# Nanobody substitutions against 8-oxo-dGTP diphosphatase

Target, 8-oxo-dGTP diphosphatase from Bacteroidota: MPDIFLIPVCCAIIEHEGKVLIAQRHAHTSNAYYWEFPGGKQEENESAEECLIREIREELSVKIHIKEQLKPVVHHYPDKSIELIPFVCNYDGSPVKPEEHKKVLWIQIEQFGDFQWSAADVKVWEQYINRFRK

Starting nanobody, numbered sequentially along the chain: QVQLVETGGGLVQAGGSLRLSCAASGNISSIDSMGWYRQAPGKQRELVAAIDDDGITEYADSVQGRFTISRDNAKNAVYLQMNSLTPEDTAVYFCNAFIERPDYPGQVDDYWGQGTQVTVSS

Structure prediction before any mutation:
Amino acid sequence: MPDIFLIPVCCAIIEHEGKVLIAQRHAHTSNAYYWEFPGGKQEENESAEECLIREIREELSVKIHIKEQLKPVVHHYPDKSIELIPFVCNYDGSPVKPEEHKKVLWIQIEQFGDFQWSAADVKVWEQYINRFRK
Amino acid sequence: QVQLVETGGGLVQAGGSLRLSCAASGNISSIDSMGWYRQAPGKQRELVAAIDDDGITEYADSVQGRFTISRDNAKNAVYLQMNSLTPEDTAVYFCNAFIERPDYPGQVDDYWGQGTQVTVSS
């Protein structure tokens, strides 16, 4: 049987003052306007939590505190597969400075369905809403 | 402070055309992108078309090839040319803008118009 290698990728659901931070990548030749939760690929010799804290500091210049890990989401691309590991976080309220994204936006959870999302991230925010609302 | 005003909605027969216009006014620092969303009764709001400050566009699959978005940065305005309309295009159309906060490069706020009704009769 062929083995499937999953690339571990972490993402942050950053909560602040009743809102959640979402990010949009730069538009390039493919002209994508998809929204996502910020994060990145886990490297060797770091935990998923260490990866997330590092990536958020690199991408947004803020310090986060992880509250909870949600269920990982597997997503298959034609040439690779990822395991997207979401974490619910808060942060200290310092200015967000996106270094890797075109823009960031704070939204209320009722607005998640109003945006166009990367496919894996849809599974993440659906899980987020369901797990926090009994 | 910031207002978006839509014009150009109305009633049109299937196969017809409409042109929507939206202008942003008020104390505007820098508009990152503008776009059009629509909402039909009982449905969620969906992206129709967007255009950023570099002129890069995105369209919903359902309107690709029929609708054209354009932007006039000097007027802080966005336009939607809608051709080959069908009854499925009937919705309230909302103008949208993402405007940068002056002291926080890359951090935006979203602004929305009140909406304009587009009705396509069969």
């Amino acid at each position: 049987m062929p083995d499937i290698f999953l690339i571990p990728v972490c993402c942050a659901i950053i909560e602040h003052e009743g809102k959640v931070l979402i990010a949009q990548r730069h538009a390039h030749t493919s002209n994508a306007y998809y929204w996502e939760f910020p994060g990145g690929k886990q490297e060797e010799n770091e935990s998923a939590e260490e990866c997330l804290i590092r990536e958020i500091r690199e991408e947004l210049s803020v310090k986060i505190h992880i509250k909870e890990q949600l269920k990982p989401v597997v997503h298959h691309y034609p040439d690779k597969s990822i395991e997207l590991i979401p974490f619910v976080c808060n942060y200290d309220g310092s200015p967000v400075k996106p270094e890797e994204h075109k823009k960031v936006l704070w939204i209320q959870i009722e607005q998640f369905g109003d945006f166009q999302w990367s496919a894996a991230d849809v599974k993440v925010w659906e899980q987020y809403i369901n797990r926090f609302r009994k | 402070q910031v207002q978006l005003v839509e014009t150009g909605g109305g009633l049109v027969q299937a196969g017809g055309s409409l042109r929507l216009s939206c202008a942003a006014s008020g104390n505007i620092s820098s508009i990152d992108s503008m776009g059009w969303y629509r909402q039909a009764p009982g449905k969620q709001r969906e992206l129709v078309a967007a255009i950023d400050d570099d002129g890069i566009t995105e369209y919903a699959d359902s309107v690709q090839g029929r609708f054209t978005i354009s932007r006039d940065n000097a007027k802080n305005a966005v336009y939607l040319q809608m051709n080959s309309l069908t009854p499925e295009d009937t919705a309230v159309y909302f103008c949208n803008a993402f405007i940068e906060r002056p002291d926080y490069p890359g951090q935006v706020d979203d602004y929305w118009g009140q909406g304009t009704q587009v009705t396509v009769s069969s």

Every structure and binding outcome below was predicted by computation, and none was measured.

## 1. Positions 32 and 106

The first mutant had glycine in place of Asp32 (CDR1) and arginine in place of Gly106 (CDR3). Asp32 had formed salt bridges with target Lys102 and Lys103, while Gly106 hydrogen-bonded backbone to backbone with target Val104.

The modelled interaction became much weaker, and no reliable pose emerged. Lost charge pairing or crowding at 106 could have been responsible.

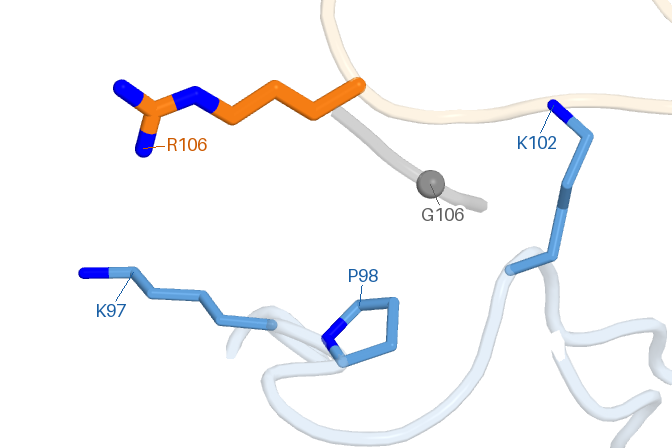
Arginine (orange) in place of Gly106 (gray), overlaid on the template's pose near target Lys97, Pro98 and Lys102 (blue). These views use one predicted model apiece and draw its polar contacts as dashes; a bond that most other predictions lack is treated as absent in the text.

## 2. Positions 59 and 98

Isoleucine went in place of Tyr59 (CDR2), which had no steady contact, and histidine in place of Phe98 (CDR3), which had packed against target Trp35, Lys103 and Phe115.

The modelled interaction strengthened, making this the template. His98 left Phe115 but kept the other packing and hydrogen-bonded to Lys103, while Ile59 stayed uninvolved. Framework Tyr37 and Arg45 engaged target Asp114, though CDR2 lost some contacts. A ring able to hydrogen-bond may suit this site, but neither substitution was tested alone.

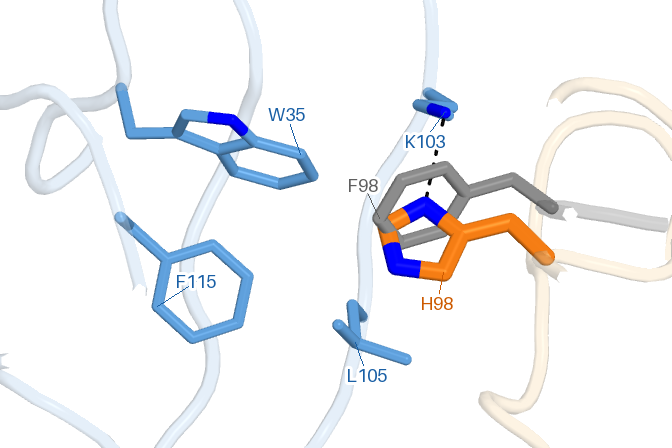
Histidine in place of Phe98, with target Trp35, Lys103, Leu105 and Phe115.

## 3. Positions 107 and 109

CDR3 received arginine in place of Gln107, which had rested against target Val104, and leucine in place of Asp109, which had grazed target Leu105.

A far weaker modelled interaction followed, without a dependable pose. The added positive charge may have suited this lysine-bearing surface poorly.

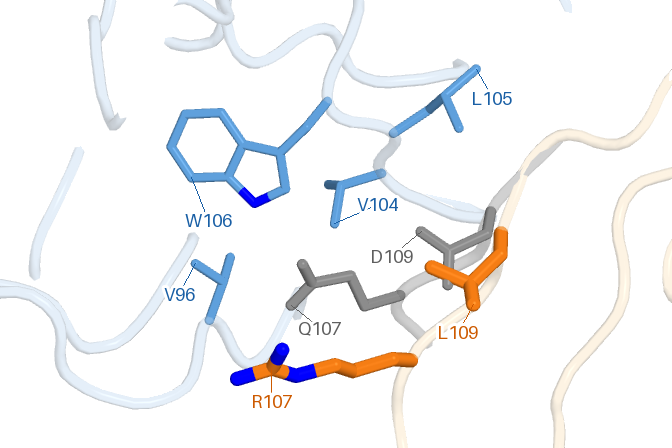
Arginine in place of Gln107 and leucine in place of Asp109, overlaid on the template's pose near target Val104, Leu105 and Trp106.

## 4. Positions 56 and 58

This CDR2 mutant carried valine in place of Ile56, which had packed on target Tyr33, and leucine in place of Glu58, which had brushed target Gln116.

The modelled interaction grew much stronger, and the mutant became the template. Binder Leu58 and Ala50 packed on Tyr33, while Val56 and Asp52 made backbone hydrogen bonds to it. Together, the substitutions probably seated CDR2 more snugly around the aromatic ring.

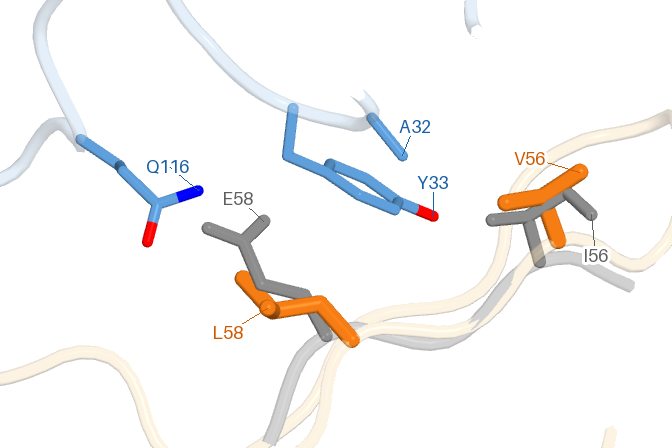
Valine in place of Ile56 and leucine in place of Glu58, with target Ala32, Tyr33 and Gln116.

## 5. Position 106

The sole substitution was serine in place of Gly106, the backbone partner of target Val104.

It weakened the modelled interaction sharply. Ser106 kept that pairing, packed on target Pro98 and hydrogen-bonded to the backbone of target Lys102, so the contacts did not explain the loss. The loop may need a backbone shape that glycine adopts most easily.

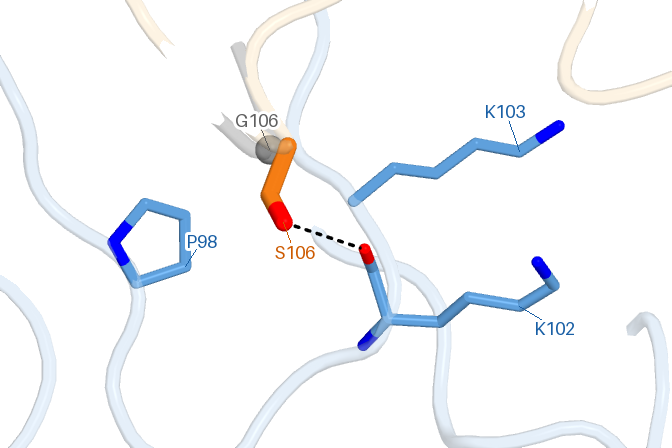
Serine in place of Gly106, with target Pro98, Lys102 and Lys103.

## 6. Positions 52 and 58

Glycine was put in place of Asp52 and histidine in place of Leu58. Both old CDR2 residues had contacted target Tyr33, and Asp52 had also packed on target Lys102.

The modelled interaction came out far weaker. The new residues still reached Tyr33, but the Lys102 contact vanished, as did binder Tyr37's hold on target Asp114 and binder Asp110's bond to target Gln111. Loosening CDR2 may have disturbed the wider interface.

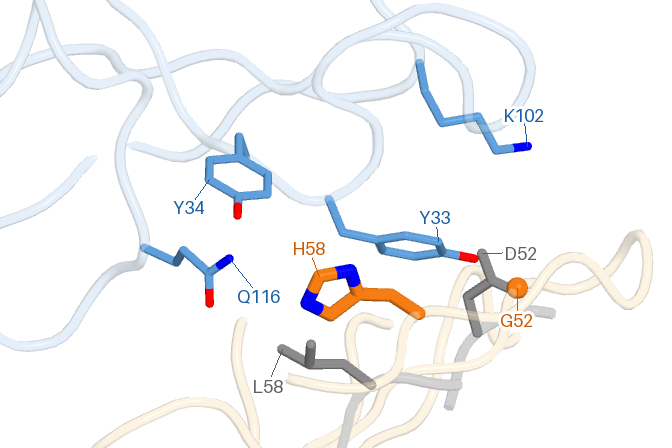
Glycine in place of Asp52 and histidine in place of Leu58, with target Tyr33, Lys102 and Gln116.

## 7. Positions 58 and 107

Here valine stood in place of Leu58, a neighbor of target Tyr33, and asparagine in place of Gln107, which had touched target Val104 and hydrogen-bonded to the backbone of target Val96.

The result was a much weaker modelled interaction and an uncertain pose. Each replacement was shorter and perhaps could not reach its partners.

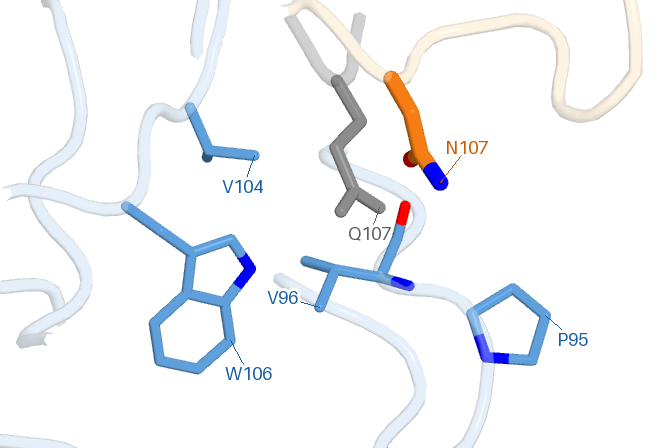
Asparagine in place of Gln107, overlaid on the template's pose near target Val96, Val104 and Trp106.

## 8. Positions 52 and 58

This mutant paired asparagine in place of Asp52 with lysine in place of Leu58. The template residues had met target Tyr33 and, for Asp52, target Lys102.

The modelled interaction weakened greatly, leaving no credible pose. Making CDR2 more positive near the target's lysines was a plausible cause.

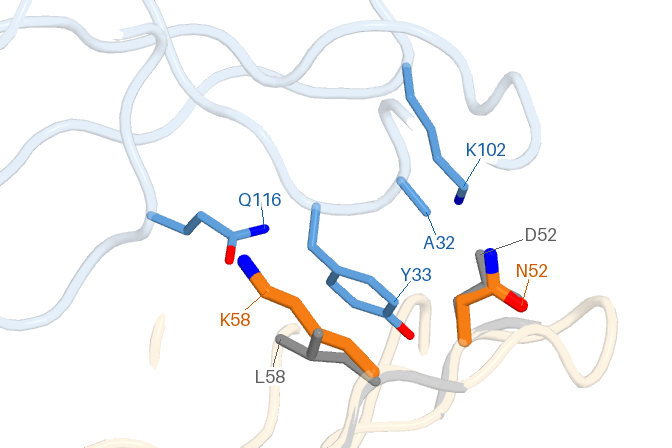
Asparagine in place of Asp52 and lysine in place of Leu58, overlaid on the template's pose near target Tyr33, Lys102 and Gln116.

## 9. Position 52

Glutamate was tried in place of Asp52, which had made a backbone hydrogen bond to target Tyr33 and packed on target Lys102.

A stronger modelled interaction made this the template. Glu52 formed salt bridges with target Lys102 and Lys103, hydrogen-bonded to target Gln24 and packed on Tyr33, probably thanks to its extra reach. Binder Asp54 now hydrogen-bonded to Tyr33 and Val56 packed against it, while Leu58 moved to target Gln116.

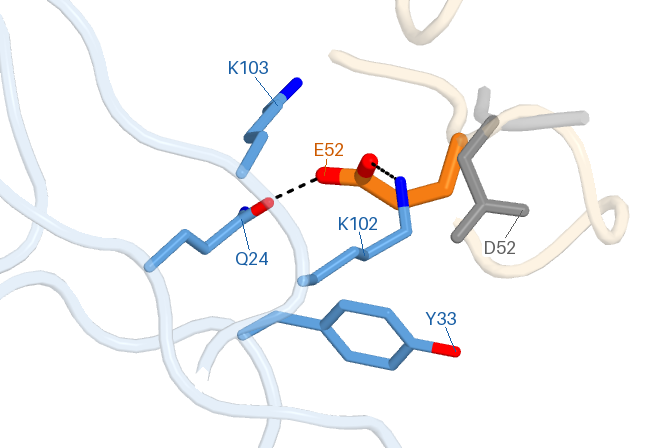
Glutamate in place of Asp52, with target Gln24, Tyr33, Lys102 and Lys103.

## 10. Positions 101 and 106

CDR3 took lysine in place of Arg101, which had skimmed target Trp106, and histidine in place of Gly106, still paired with target Val104.

The modelled interaction was far weaker, and the pose unreliable. Since serine alone had been costly at 106, histidine was the likelier cause.

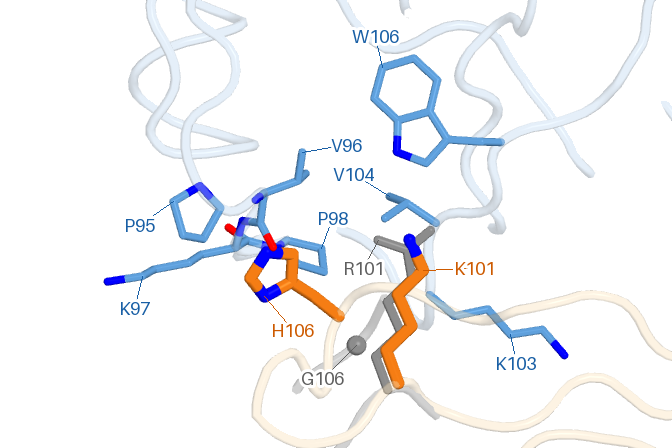
Lysine in place of Arg101 and histidine in place of Gly106, overlaid on the template's pose near target Pro98, Val104 and Trp106.

## 11. Positions 58 and 105

The substitutions were tyrosine in place of Leu58, then against target Gln116, and leucine in place of Pro105 (CDR3), in faint contact with target Pro98.

They left the modelled interaction much weaker, with no settled pose. Tyrosine may have been too bulky, or proline may have been bracing the loop.

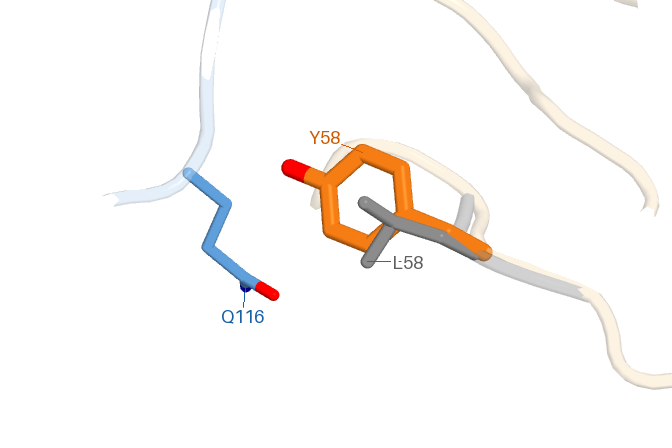
Tyrosine in place of Leu58, overlaid on the template's pose near target Gln116.

## 12. Positions 33 and 105

Arginine came in place of Ser33 (CDR1), which had hydrogen-bonded to target Lys103, and glycine in place of Pro105, which had grazed target Pro98.

The modelled interaction weakened steeply, and no convincing pose was found. Arginine could have crowded and repelled Lys103, while glycine could have slackened CDR3.

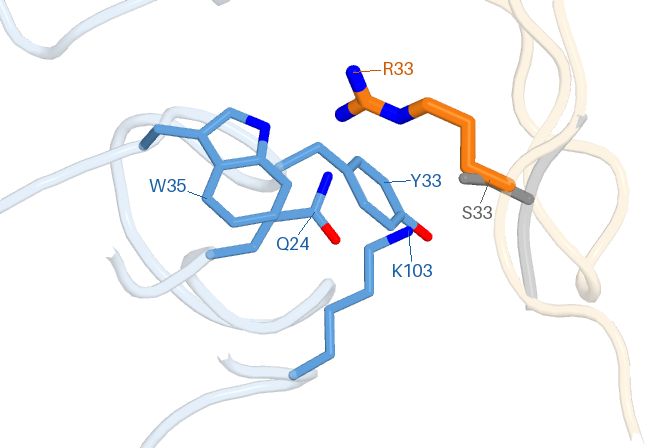
Arginine in place of Ser33, overlaid on the template's pose near target Tyr33, Trp35 and Lys103.

## 13. Position 54

This mutant had phenylalanine in place of Asp54 (CDR2), whose contact was a hydrogen bond to target Tyr33.

Its modelled interaction was much weaker. Phe54 found no steady partner, binder Asp53 took over the bond, and binder His98 lost its packing on target Leu105. The position appeared to favor a small polar group over a hydrophobic ring.

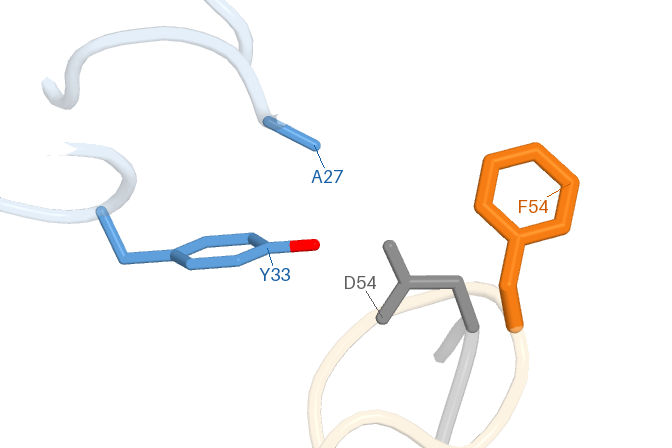
Phenylalanine in place of Asp54, with target Ala27 and Tyr33.

## 14. Positions 52 and 104

Glutamine went in place of Glu52, which had engaged target Gln24, Tyr33, Lys102 and Lys103. Arginine went in place of Tyr104 (CDR3), which had packed on target Pro95.

The modelled interaction held about level, and the template was retained. Gln52 kept only the Tyr33 packing, and Arg104 still lay against Pro95. Length may matter more than charge at 52, unless the arginine offset a loss.

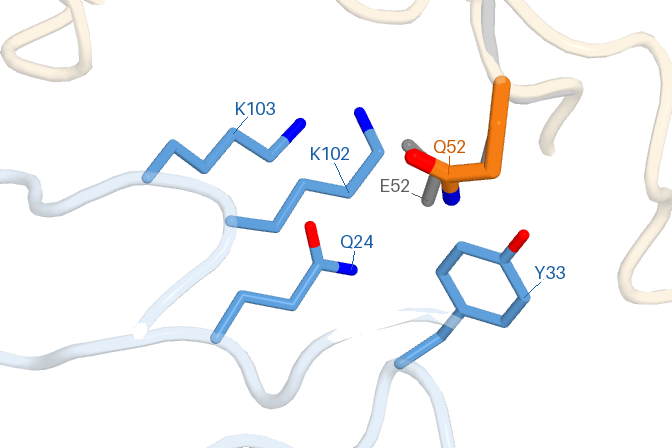
Glutamine in place of Glu52, with target Gln24, Tyr33, Lys102 and Lys103.

## 15. Positions 32 and 105

The mutant combined glutamine in place of Asp32, salt-bridged to target Lys102 and Lys103, with isoleucine in place of Pro105, lightly touching target Pro98.

A large weakening of the modelled interaction resulted. Gln32 hydrogen-bonded to Lys102 and packed on Lys103 but could not form salt bridges, and Ile105 only brushed Pro98. Lost charge or lost loop rigidity could account for it.

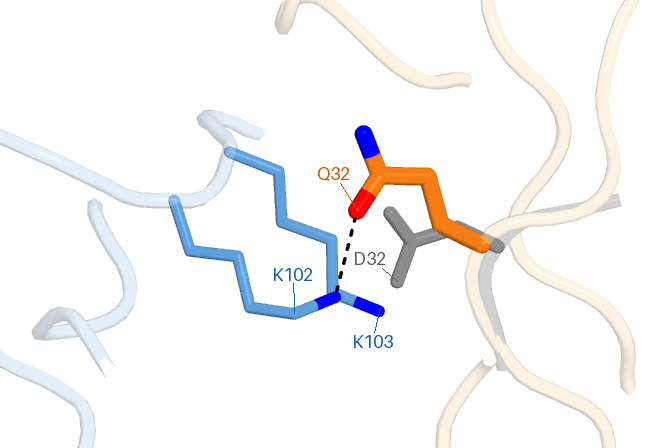
Glutamine in place of Asp32, with target Lys102 and Lys103.

## 16. Positions 52 and 98

Asparagine was set in place of Glu52, which had linked target Gln24, Tyr33, Lys102 and Lys103, and leucine in place of His98, which had contacted target Trp35, Lys103 and Leu105.

The modelled interaction got weaker. The pose shifted, with Asn52 holding only Tyr33 and Leu98 only Trp35. Binder Asp32 and Asp53 lost their salt bridges to Lys102, and binder Ser33 its bond to Lys103, suggesting that the polar contacts around these lysines supported one another.

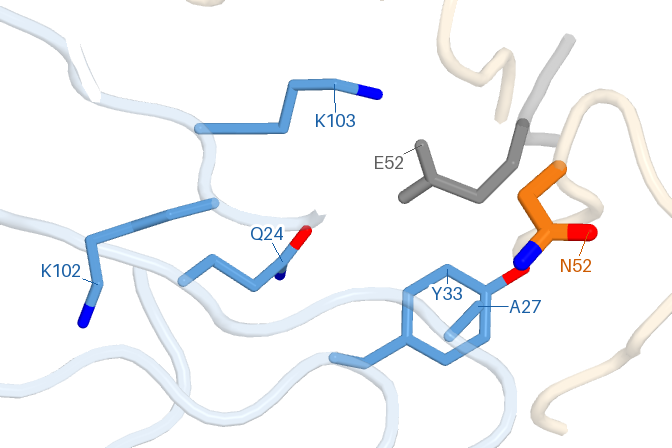
Asparagine in place of Glu52, with target Gln24, Ala27, Tyr33, Lys102 and Lys103.

## The resulting design

Mutant 9 was the best overall, carrying Glu52, Val56, Leu58, Ile59 and His98. Its modelled interaction was far stronger than the starting nanobody's, and its interface was confidently predicted.

Final sequence: QVQLVETGGGLVQAGGSLRLSCAASGNISSIDSMGWYRQAPGKQRELVAAIEDDGVTLIADSVQGRFTISRDNAKNAVYLQMNSLTPEDTAVYFCNAHIERPDYPGQVDDYWGQGTQVTVSS

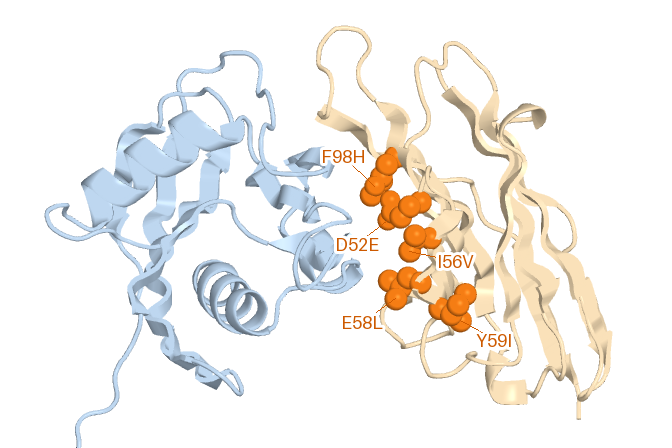
The final complex, with the target pale blue, the binder pale orange and the substituted side chains as orange spheres.

## What this target wants

The predictions favored acidic and polar groups around target Lys102 and Lys103, supplied by binder Asp32, Ser33, Glu52 and Asp53. Position 52 did best with a long side chain, and glutamine passed there alongside Arg104. Binder His98 combined packing on target Trp35 and Leu105 with a hydrogen bond to Lys103. Near target Tyr33 and Gln116, the favored binder residues were polar Asp54 and aliphatic Val56 and Leu58.

CDR3 paired with target Val104 through the backbones of Gly106 and Val108, while framework Tyr37 and Arg45 held target Asp114.

The predictions argued most directly against replacing binder Gly106 or putting a hydrophobic ring at 54. Replacing Asp32, Leu58, Pro105 or Gln107, or adding positive charge near the lysines, was also disfavored, though only in combined substitutions.